Our starting design is an 87-residue helical minibinder, and its target is a bacterial HTH crp-type domain-containing protein.

Target sequence: MPSAFDKLASTRRHVRSGGPLFSAGDPFGSLYGVQGGFFKTSAVDGEGRWQVTGFYMAGDLLGLDGIGAGRYQLTATALEDSVVAVMPYPLDLQCELHGTLSREIVREHRLMLLLGSMHAEQRLAVFLLNLSRRLQRRGYSPLEFHLRMTRADIGSYLGMTLETVSRLFSRLQEQGILEIEQRHVRLIDADRLRAIAEPA

Starting design: GIWRKIAETLATLRQLIANTKRRIAEARAEGSLAGEALAQVGERLLDAYELAADYVERLAKKPEITPGQEKQVYFIGDSVDGDLNNQ

Predicted starting complex, target first:
Amino acid sequence: MPSAFDKLASTRRHVRSGGPLFSAGDPFGSLYGVQGGFFKTSAVDGEGRWQVTGFYMAGDLLGLDGIGAGRYQLTATALEDSVVAVMPYPLDLQCELHGTLSREIVREHRLMLLLGSMHAEQRLAVFLLNLSRRLQRRGYSPLEFHLRMTRADIGSYLGMTLETVSRLFSRLQEQGILEIEQRHVRLIDADRLRAIAEPA
Amino acid sequence: GIWRKIAETLATLRQLIANTKRRIAEARAEGSLAGEALAQVGERLLDAYELAADYVERLAKKPEITPGQEKQVYFIGDSVDGDLNNQ
Repeated sequence: MPSAFDKLASTRRHVRSGGPLFSAGDPFGSLYGVQGGFFKTSAVDGEGRWQVTGFYMAGDLLGLDGIGAGRYQLTATALEDSVVAVMPYPLDLQCELHGTLSREIVREHRLMLLLGSMHAEQRLAVFLLNLSRRLQRRGYSPLEFHLRMTRADIGSYLGMTLETVSRLFSRLQEQGILEIEQRHVRLIDADRLRAIAEPA
Repeated sequence: GIWRKIAETLATLRQLIANTKRRIAEARAEGSLAGEALAQVGERLLDAYELAADYVERLAKKPEITPGQEKQVYFIGDSVDGDLNNQ
């Protein structure tokens, strides 16, 4: 994964834990490939609150939100000491791809909205299954992994409190669906987790 | 009826998943930043299709479907039918 970005990158950039890679409103100039570490993205909602919009690990691209818009739409923050490949992306090339990227993003968003009328336990189950699938595509274990974000960040992403996230993890563990110690997760019964993700 | 819609929606989702996987692989074979951007967005869409397919497949195994589940199947099915027709 990191070696694909090595061929595309013009430079590397180090970002300390808690530091920004880019902020909403910054002029768009580059995509960033995560080579090491971990990031979240966030945006200000209609009430002025910061809400987590995504999580990004090695092999993921950041900055896609700026394609066609001329400026980044999200703020990307490192959750660990991180290294990114900096890959300049000229505006004229952006215009050629904008239509295709926009259509695919809208399709993804619409489907997630149709699935997103879920209560809190369902949303957590969907999150874990999605993370598991992302890890599997990268050759990592889909059944045992480390959460590289806080429960507060998970809550912000899913629209629930830190306390609710913690209670739901405890409930899933009591039911024998998963084991969790701090941030280490093992999915014991993925079929039951999928059943919980089912809309009512 | 609902069982026909479930079967049709699953077939459409399976086709979209296969198509999206192929497009991701083709985009990455270019070795360009544009190709990688397309692949990364494609992976997000693939995740959404796979989540939807898992849901509808589980409904297919149930003896009965609630009205709320039926409404969801029709919304998903109509959305993905549009996606397939517009590829």

Every structure here is predicted, and every effect rests on a computed assessment of the interface, with nothing measured.

The binder lays its second helix along the target. At one end, its L33, L38 and V41 meet a hydrophobic patch that includes target L31, M87 and L101. Further along, its A48 and L51 lie against target M112, and its acidic E43, D47 and E50 pair with target R133 or R137. The third helix runs beside target R107, R110, L111 and L114. Each trial edits the best design so far, which we call the parent.

Would the G42L variant be preferred over the starting design for engaging the target? Yes, it is predicted to bind better. The glycine in helix 2 only grazes target E104, whereas leucine rests against it. Added surface and leucine's greater liking for a helix may both help, though contacts also shift elsewhere. G42L is carried forward.

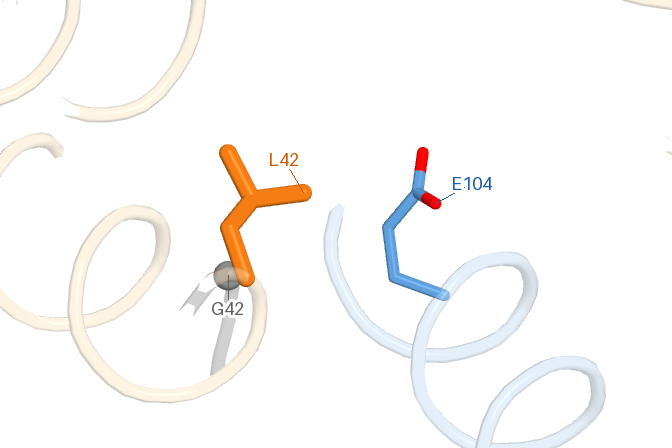
G42L beside target E104, with the old side chain gray, the new one orange and the target residue blue. Dashes in these pictures mark polar contacts in a single prediction; the text follows the consensus of the predictions, so the two can differ.

Would A37L bind better or worse than the parent? Far worse, by prediction. This helix 2 alanine sits just within reach of target L31, L61, L64, L97 and L101. Leucine presses against most of these and reaches target I67 and Y89 too. The chemistry matches, so the likely trouble is size: a larger side chain may keep the helix from seating.

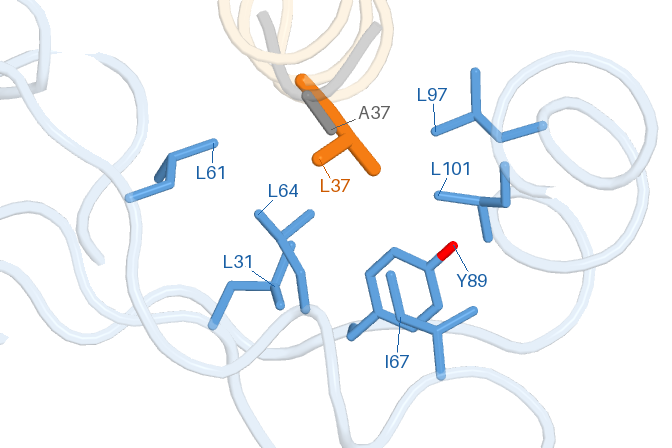
A37L among target L31, L61, L64, I67, Y89, L97 and L101.

Is the effect of R58K on predicted affinity positive, negative or null? Null, and the parent stays. Late in helix 2, arginine lies against target R194 and E198. Lysine leaves R194 and forms a salt bridge with E198, while binder E50 loses its bridge to target R133. The gains and losses may simply cancel.

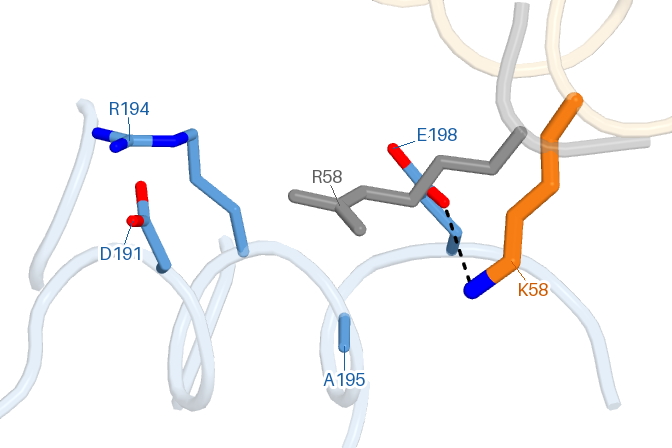
R58K near target D191, R194, A195 and E198.

After E43Y, does binding go down? No, it is predicted to stay level. The helix 2 glutamate forms a salt bridge with target R137, and tyrosine leans on that same arginine. An aromatic ring seems a fair substitute for the charge pair, but the edit is not kept.

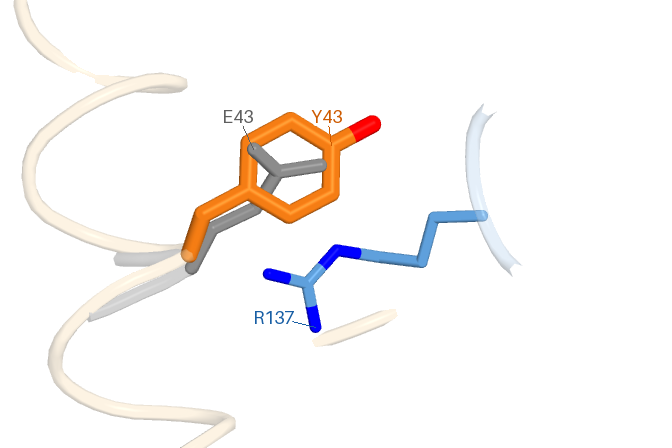
E43Y beside target R137.

For binding, is V80Y an upgrade or a downgrade? A predicted downgrade. Either side chain reaches from helix 3 to target L111, so the ring finds no new partner. Meanwhile helix 2 gives up contacts, including that of binder L38 with target T100. Perhaps the extra bulk disturbs how the helices sit together.

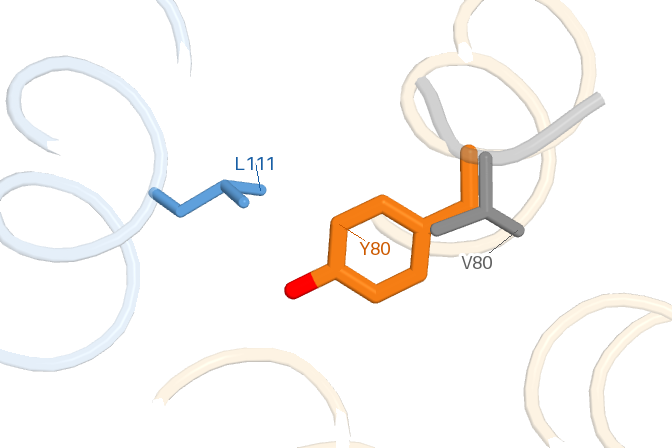
V80Y beside target L111.

Would N86Y be preferred over the parent? No, neither is predicted to bind better. At the end of helix 3, the asparagine is linked to target R107 by a backbone hydrogen bond. Tyrosine rests against R107 instead, apparently an even exchange.

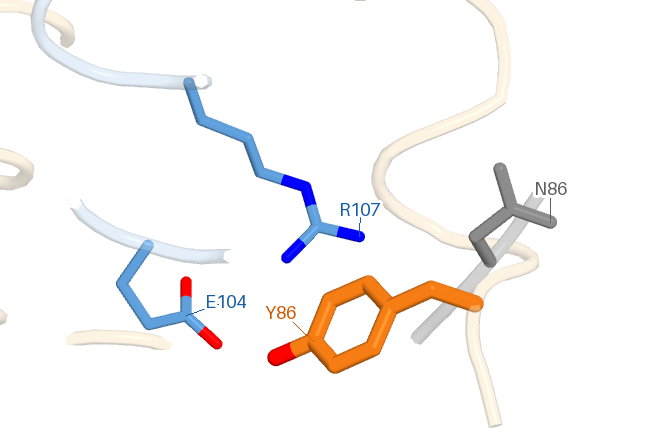
N86Y near target E104 and R107.

Would N86W, then, bind better or worse than the parent? Neither, as the prediction is about the same. Tryptophan also gives up the hydrogen bond, and it covers target R103 as well as R107. Since neither ring helps, added surface at this end of the helix seems to count for little, and the asparagine stays.

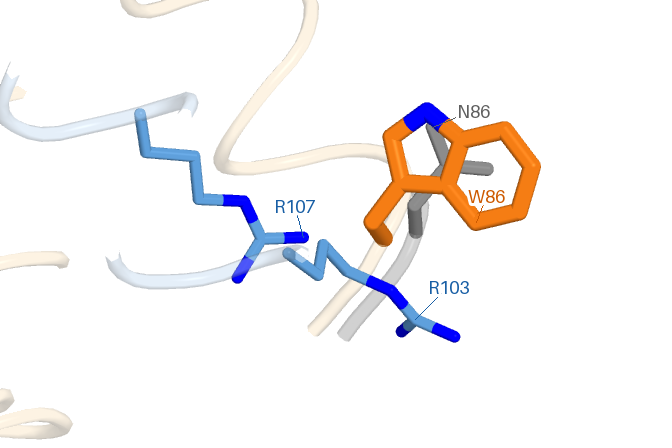
N86W beside target R103 and R107.

Taken together, do L45N, Q72L and Q87Y have a positive, negative or null effect on affinity? Negative, as computed. In helix 2, L45 lies across target R107 and E108, while asparagine makes hydrogen bonds to E104 and E108. In helix 3, L72 keeps the glutamine's contact with target L114 and adds P199. The binder's terminal Q87 brushes target R107, and tyrosine there finds no steady partner. Burying a polar group in place of leucine may cost more than its hydrogen bonds repay, but we cannot single out one edit.

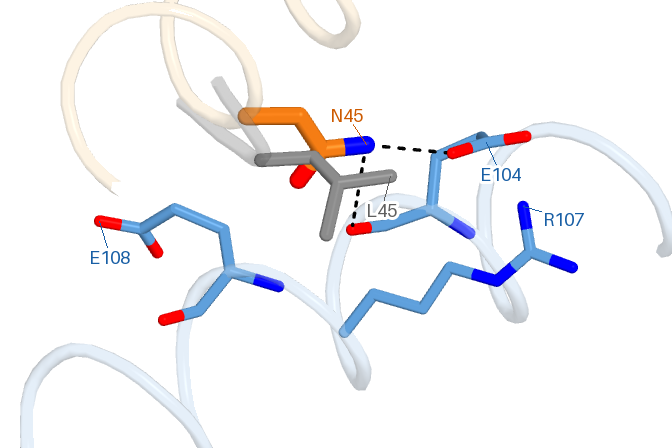
L45N beside target E104, R107 and E108.

Does binding fall after A37R? Yes, the predicted fall is large. Alanine sits at the target's leucine cluster around L61, but with arginine the binder cannot be placed reliably, so we have no new contacts to read. A long, charged side chain is plausibly a poor fit for so tight and oily a site.

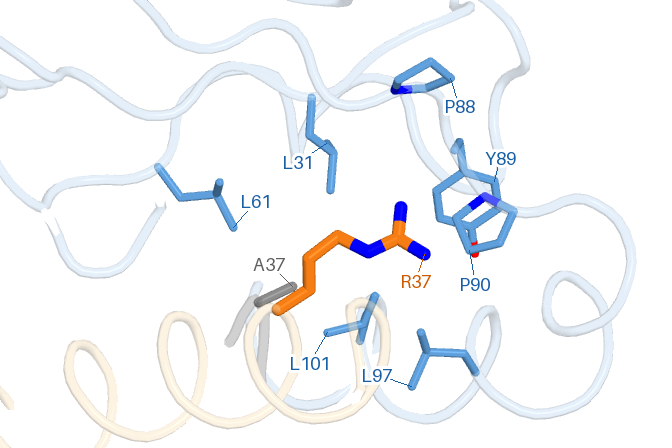
A37R with target L31, L61, Y89, L97 and L101.

Is R44V an upgrade or a downgrade for binding? A downgrade, in the prediction. Arginine and valine both touch target E108 from helix 2, so the local contacts explain little. Valine does remove a positive charge near that glutamate, and its branching close to the backbone suits a helix less well. Either could contribute.

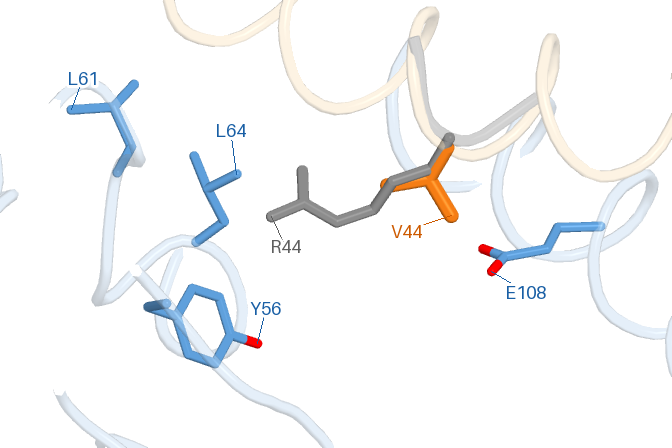
R44V with target Y56, L61, L64 and E108.

Would a variant with A37K, L45V and A48R be preferred over the parent? No, the parent is expected to bind far better. In the parent, A37 faces the target's leucine cluster, L45 meets target R107 and E108, and A48 nestles against target E108, L111 and M112. The variant has no trustworthy placement. Replacing both helix 2 alanines with long cations may prevent close approach. The other edits at position 37 make A37K a suspect, though it is not isolated here.

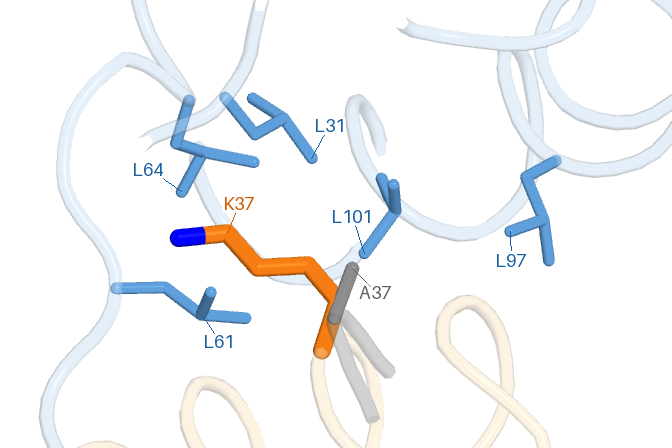
A37K with target L31, L61, L64, L97 and L101.

Would L33Y bind better or worse than the parent? Much worse, as modelled. Early in helix 2, leucine fits among target L8, L31, M87 and Y89. Tyrosine keeps L8 and M87 and hydrogen-bonds to the L8 backbone, but loses L31 and Y89. This suggests that a compact hydrophobic fit matters more here than an added polar link.

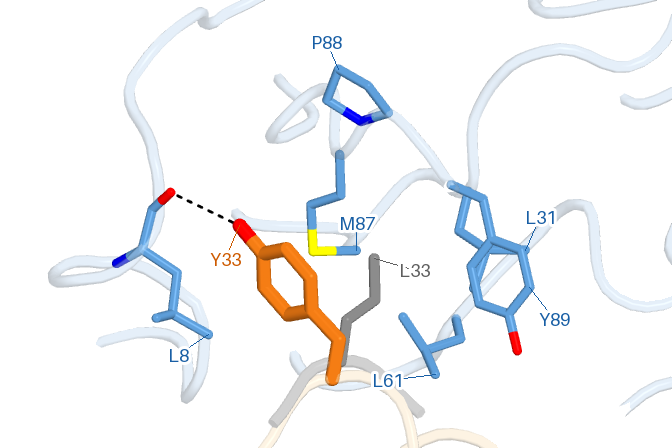
L33Y among target L8, L31, M87 and Y89.

Is the predicted effect of V80I on affinity positive, negative or null? Null, so valine stays. Isoleucine keeps the contact with target L111, with some reshuffling elsewhere. Set beside V80Y, this suggests that the position tolerates one more carbon more readily than a whole ring.

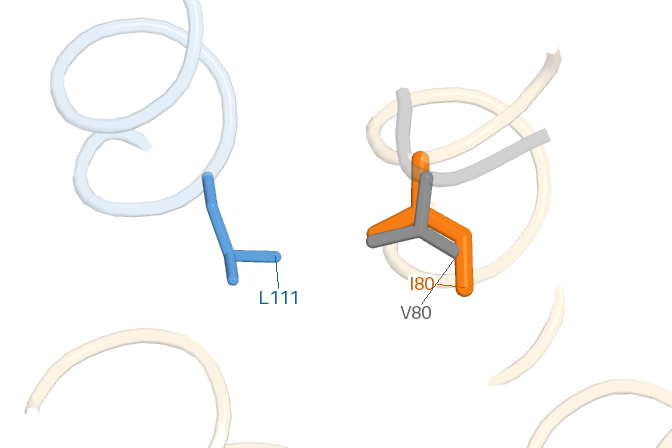
V80I beside target L111.

With Y55H, does binding drop? No, it is computed to hold level, and the parent stands. Both rings reach from helix 2 to target P199, so the smaller one appears sufficient. The bridge from binder E50 to target R133 disappears again with no evident net cost.

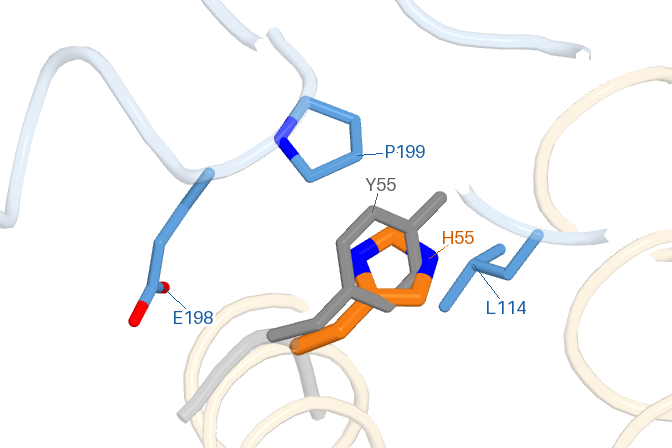
Y55H near target L114, E198 and P199.

Are F75Q, I76L and S79I together an upgrade or a downgrade? An upgrade in predicted binding. All three lie in helix 3. F75 lies against target R110 and L113, whereas glutamine meets target L114. Position 76 touches L114 before and after. S79 hydrogen-bonds to target R110, while isoleucine only skims R110 and L114. Helix 2 adjusts too, with binder L51 trading target V126 for L129. The contacts offer no clear cause, and no single edit can take the credit. All three join G42L in the parent.

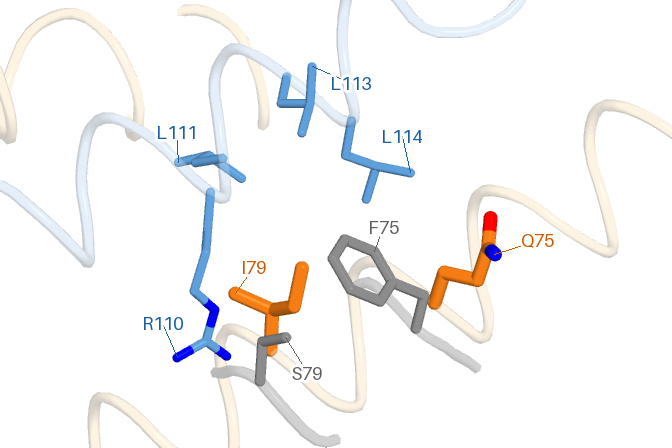
S79I and F75Q near target R110, L111, L113 and L114.

Would E50R be preferred over this new parent? No, their predicted binding is about equal, and glutamate stays. Its salt bridge with target R133 gives way to two positive charges close together, although the side chains still touch. That even a charge reversal is tolerated suggests this bridge contributes little.

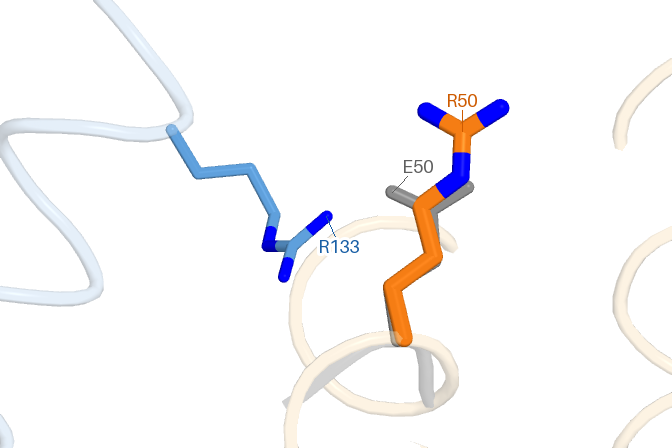
E50R beside target R133.

Would a variant with E50K, L51V and K62E bind better or worse than the parent? Worse, by prediction. K50 touches target R133 without the salt bridge. Shortening binder L51 to valine exchanges target M112, L129 and N130 for L115. In the loop after helix 2, K62 pairs with target E198, whereas glutamate sets acid beside acid. Since position 50 tolerates arginine, the other two edits are likelier causes, but neither is tested alone.

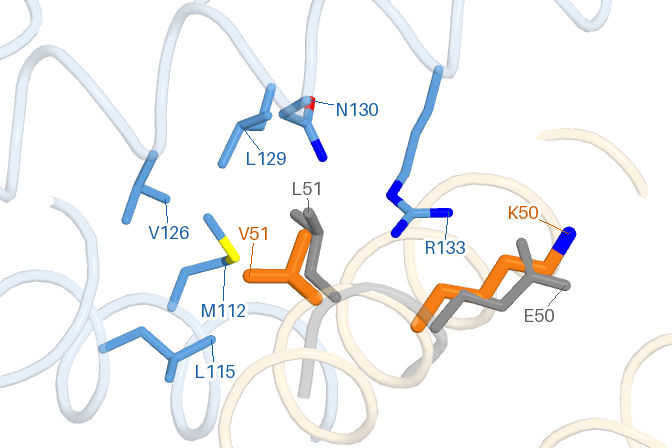
L51V and E50K near target M112, L115, V126, L129, N130 and R133.

Is the effect of Q40Y on affinity positive, negative or null? Positive, as predicted. The helix 2 glutamine hydrogen-bonds to the backbone of target G59 and L61 and lies against D60 and L61. Tyrosine gives up those bonds, keeps the packing and extends it to target L64, while binder E36 gains target L8. Covering more hydrophobic surface plausibly outweighs the lost bonds, and the edit is kept.

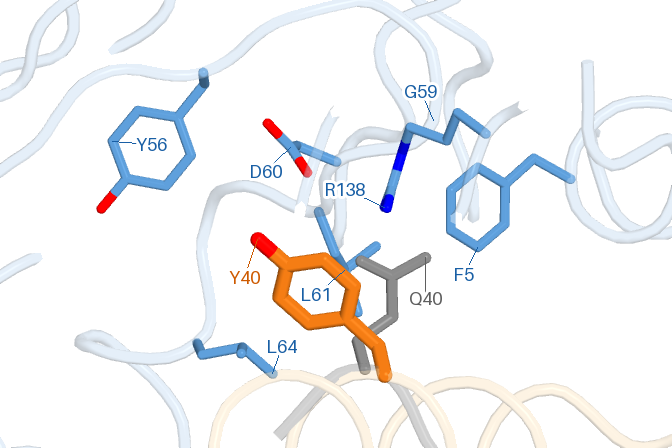
Q40Y with target G59, D60, L61 and L64.

The best design overall thus carries Q40Y, G42L, F75Q, I76L and S79I. It is predicted to bind far better than the start, and its interface is modelled with confidence.

Final design: GIWRKIAETLATLRQLIANTKRRIAEARAEGSLAGEALAYVLERLLDAYELAADYVERLAKKPEITPGQEKQVYQLGDIVDGDLNNQ

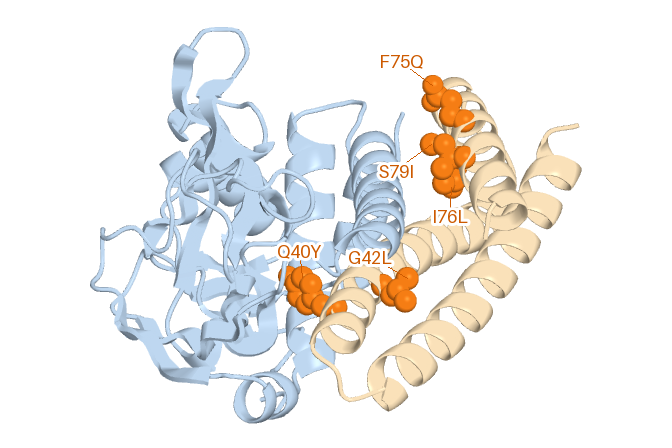
The final complex, with the target pale blue, the binder pale orange and side chains that differ from the start as orange spheres.

So what does this target want from a binder? The predictions favor a closely seated helix 2, with binder L33, L38, Y40 and V41 covering the target's hydrophobic patch. They prefer leucine to tyrosine at 33, tyrosine to glutamine at 40, leucine to glycine at 42 and arginine to valine at 44, and they strongly favor keeping the small alanine at 37. Binder L45, A48 and L51 continue the nonpolar face and look worth preserving, though that evidence comes from combined edits. On helix 3, Q75, L76 and I79 are favored as a set, facing target L114.

Around this core, binder D47, K62 and D83 pair with opposite charges on the target, although their separate worth is untested. Binder positions 43, 50, 55, 58 and 86 accept the single substitutions tried without predicted gain. Above all, the predictions advise against bulk or charge at 37 and tyrosine at 33, and they favor a modest aliphatic side chain over a ring at 80.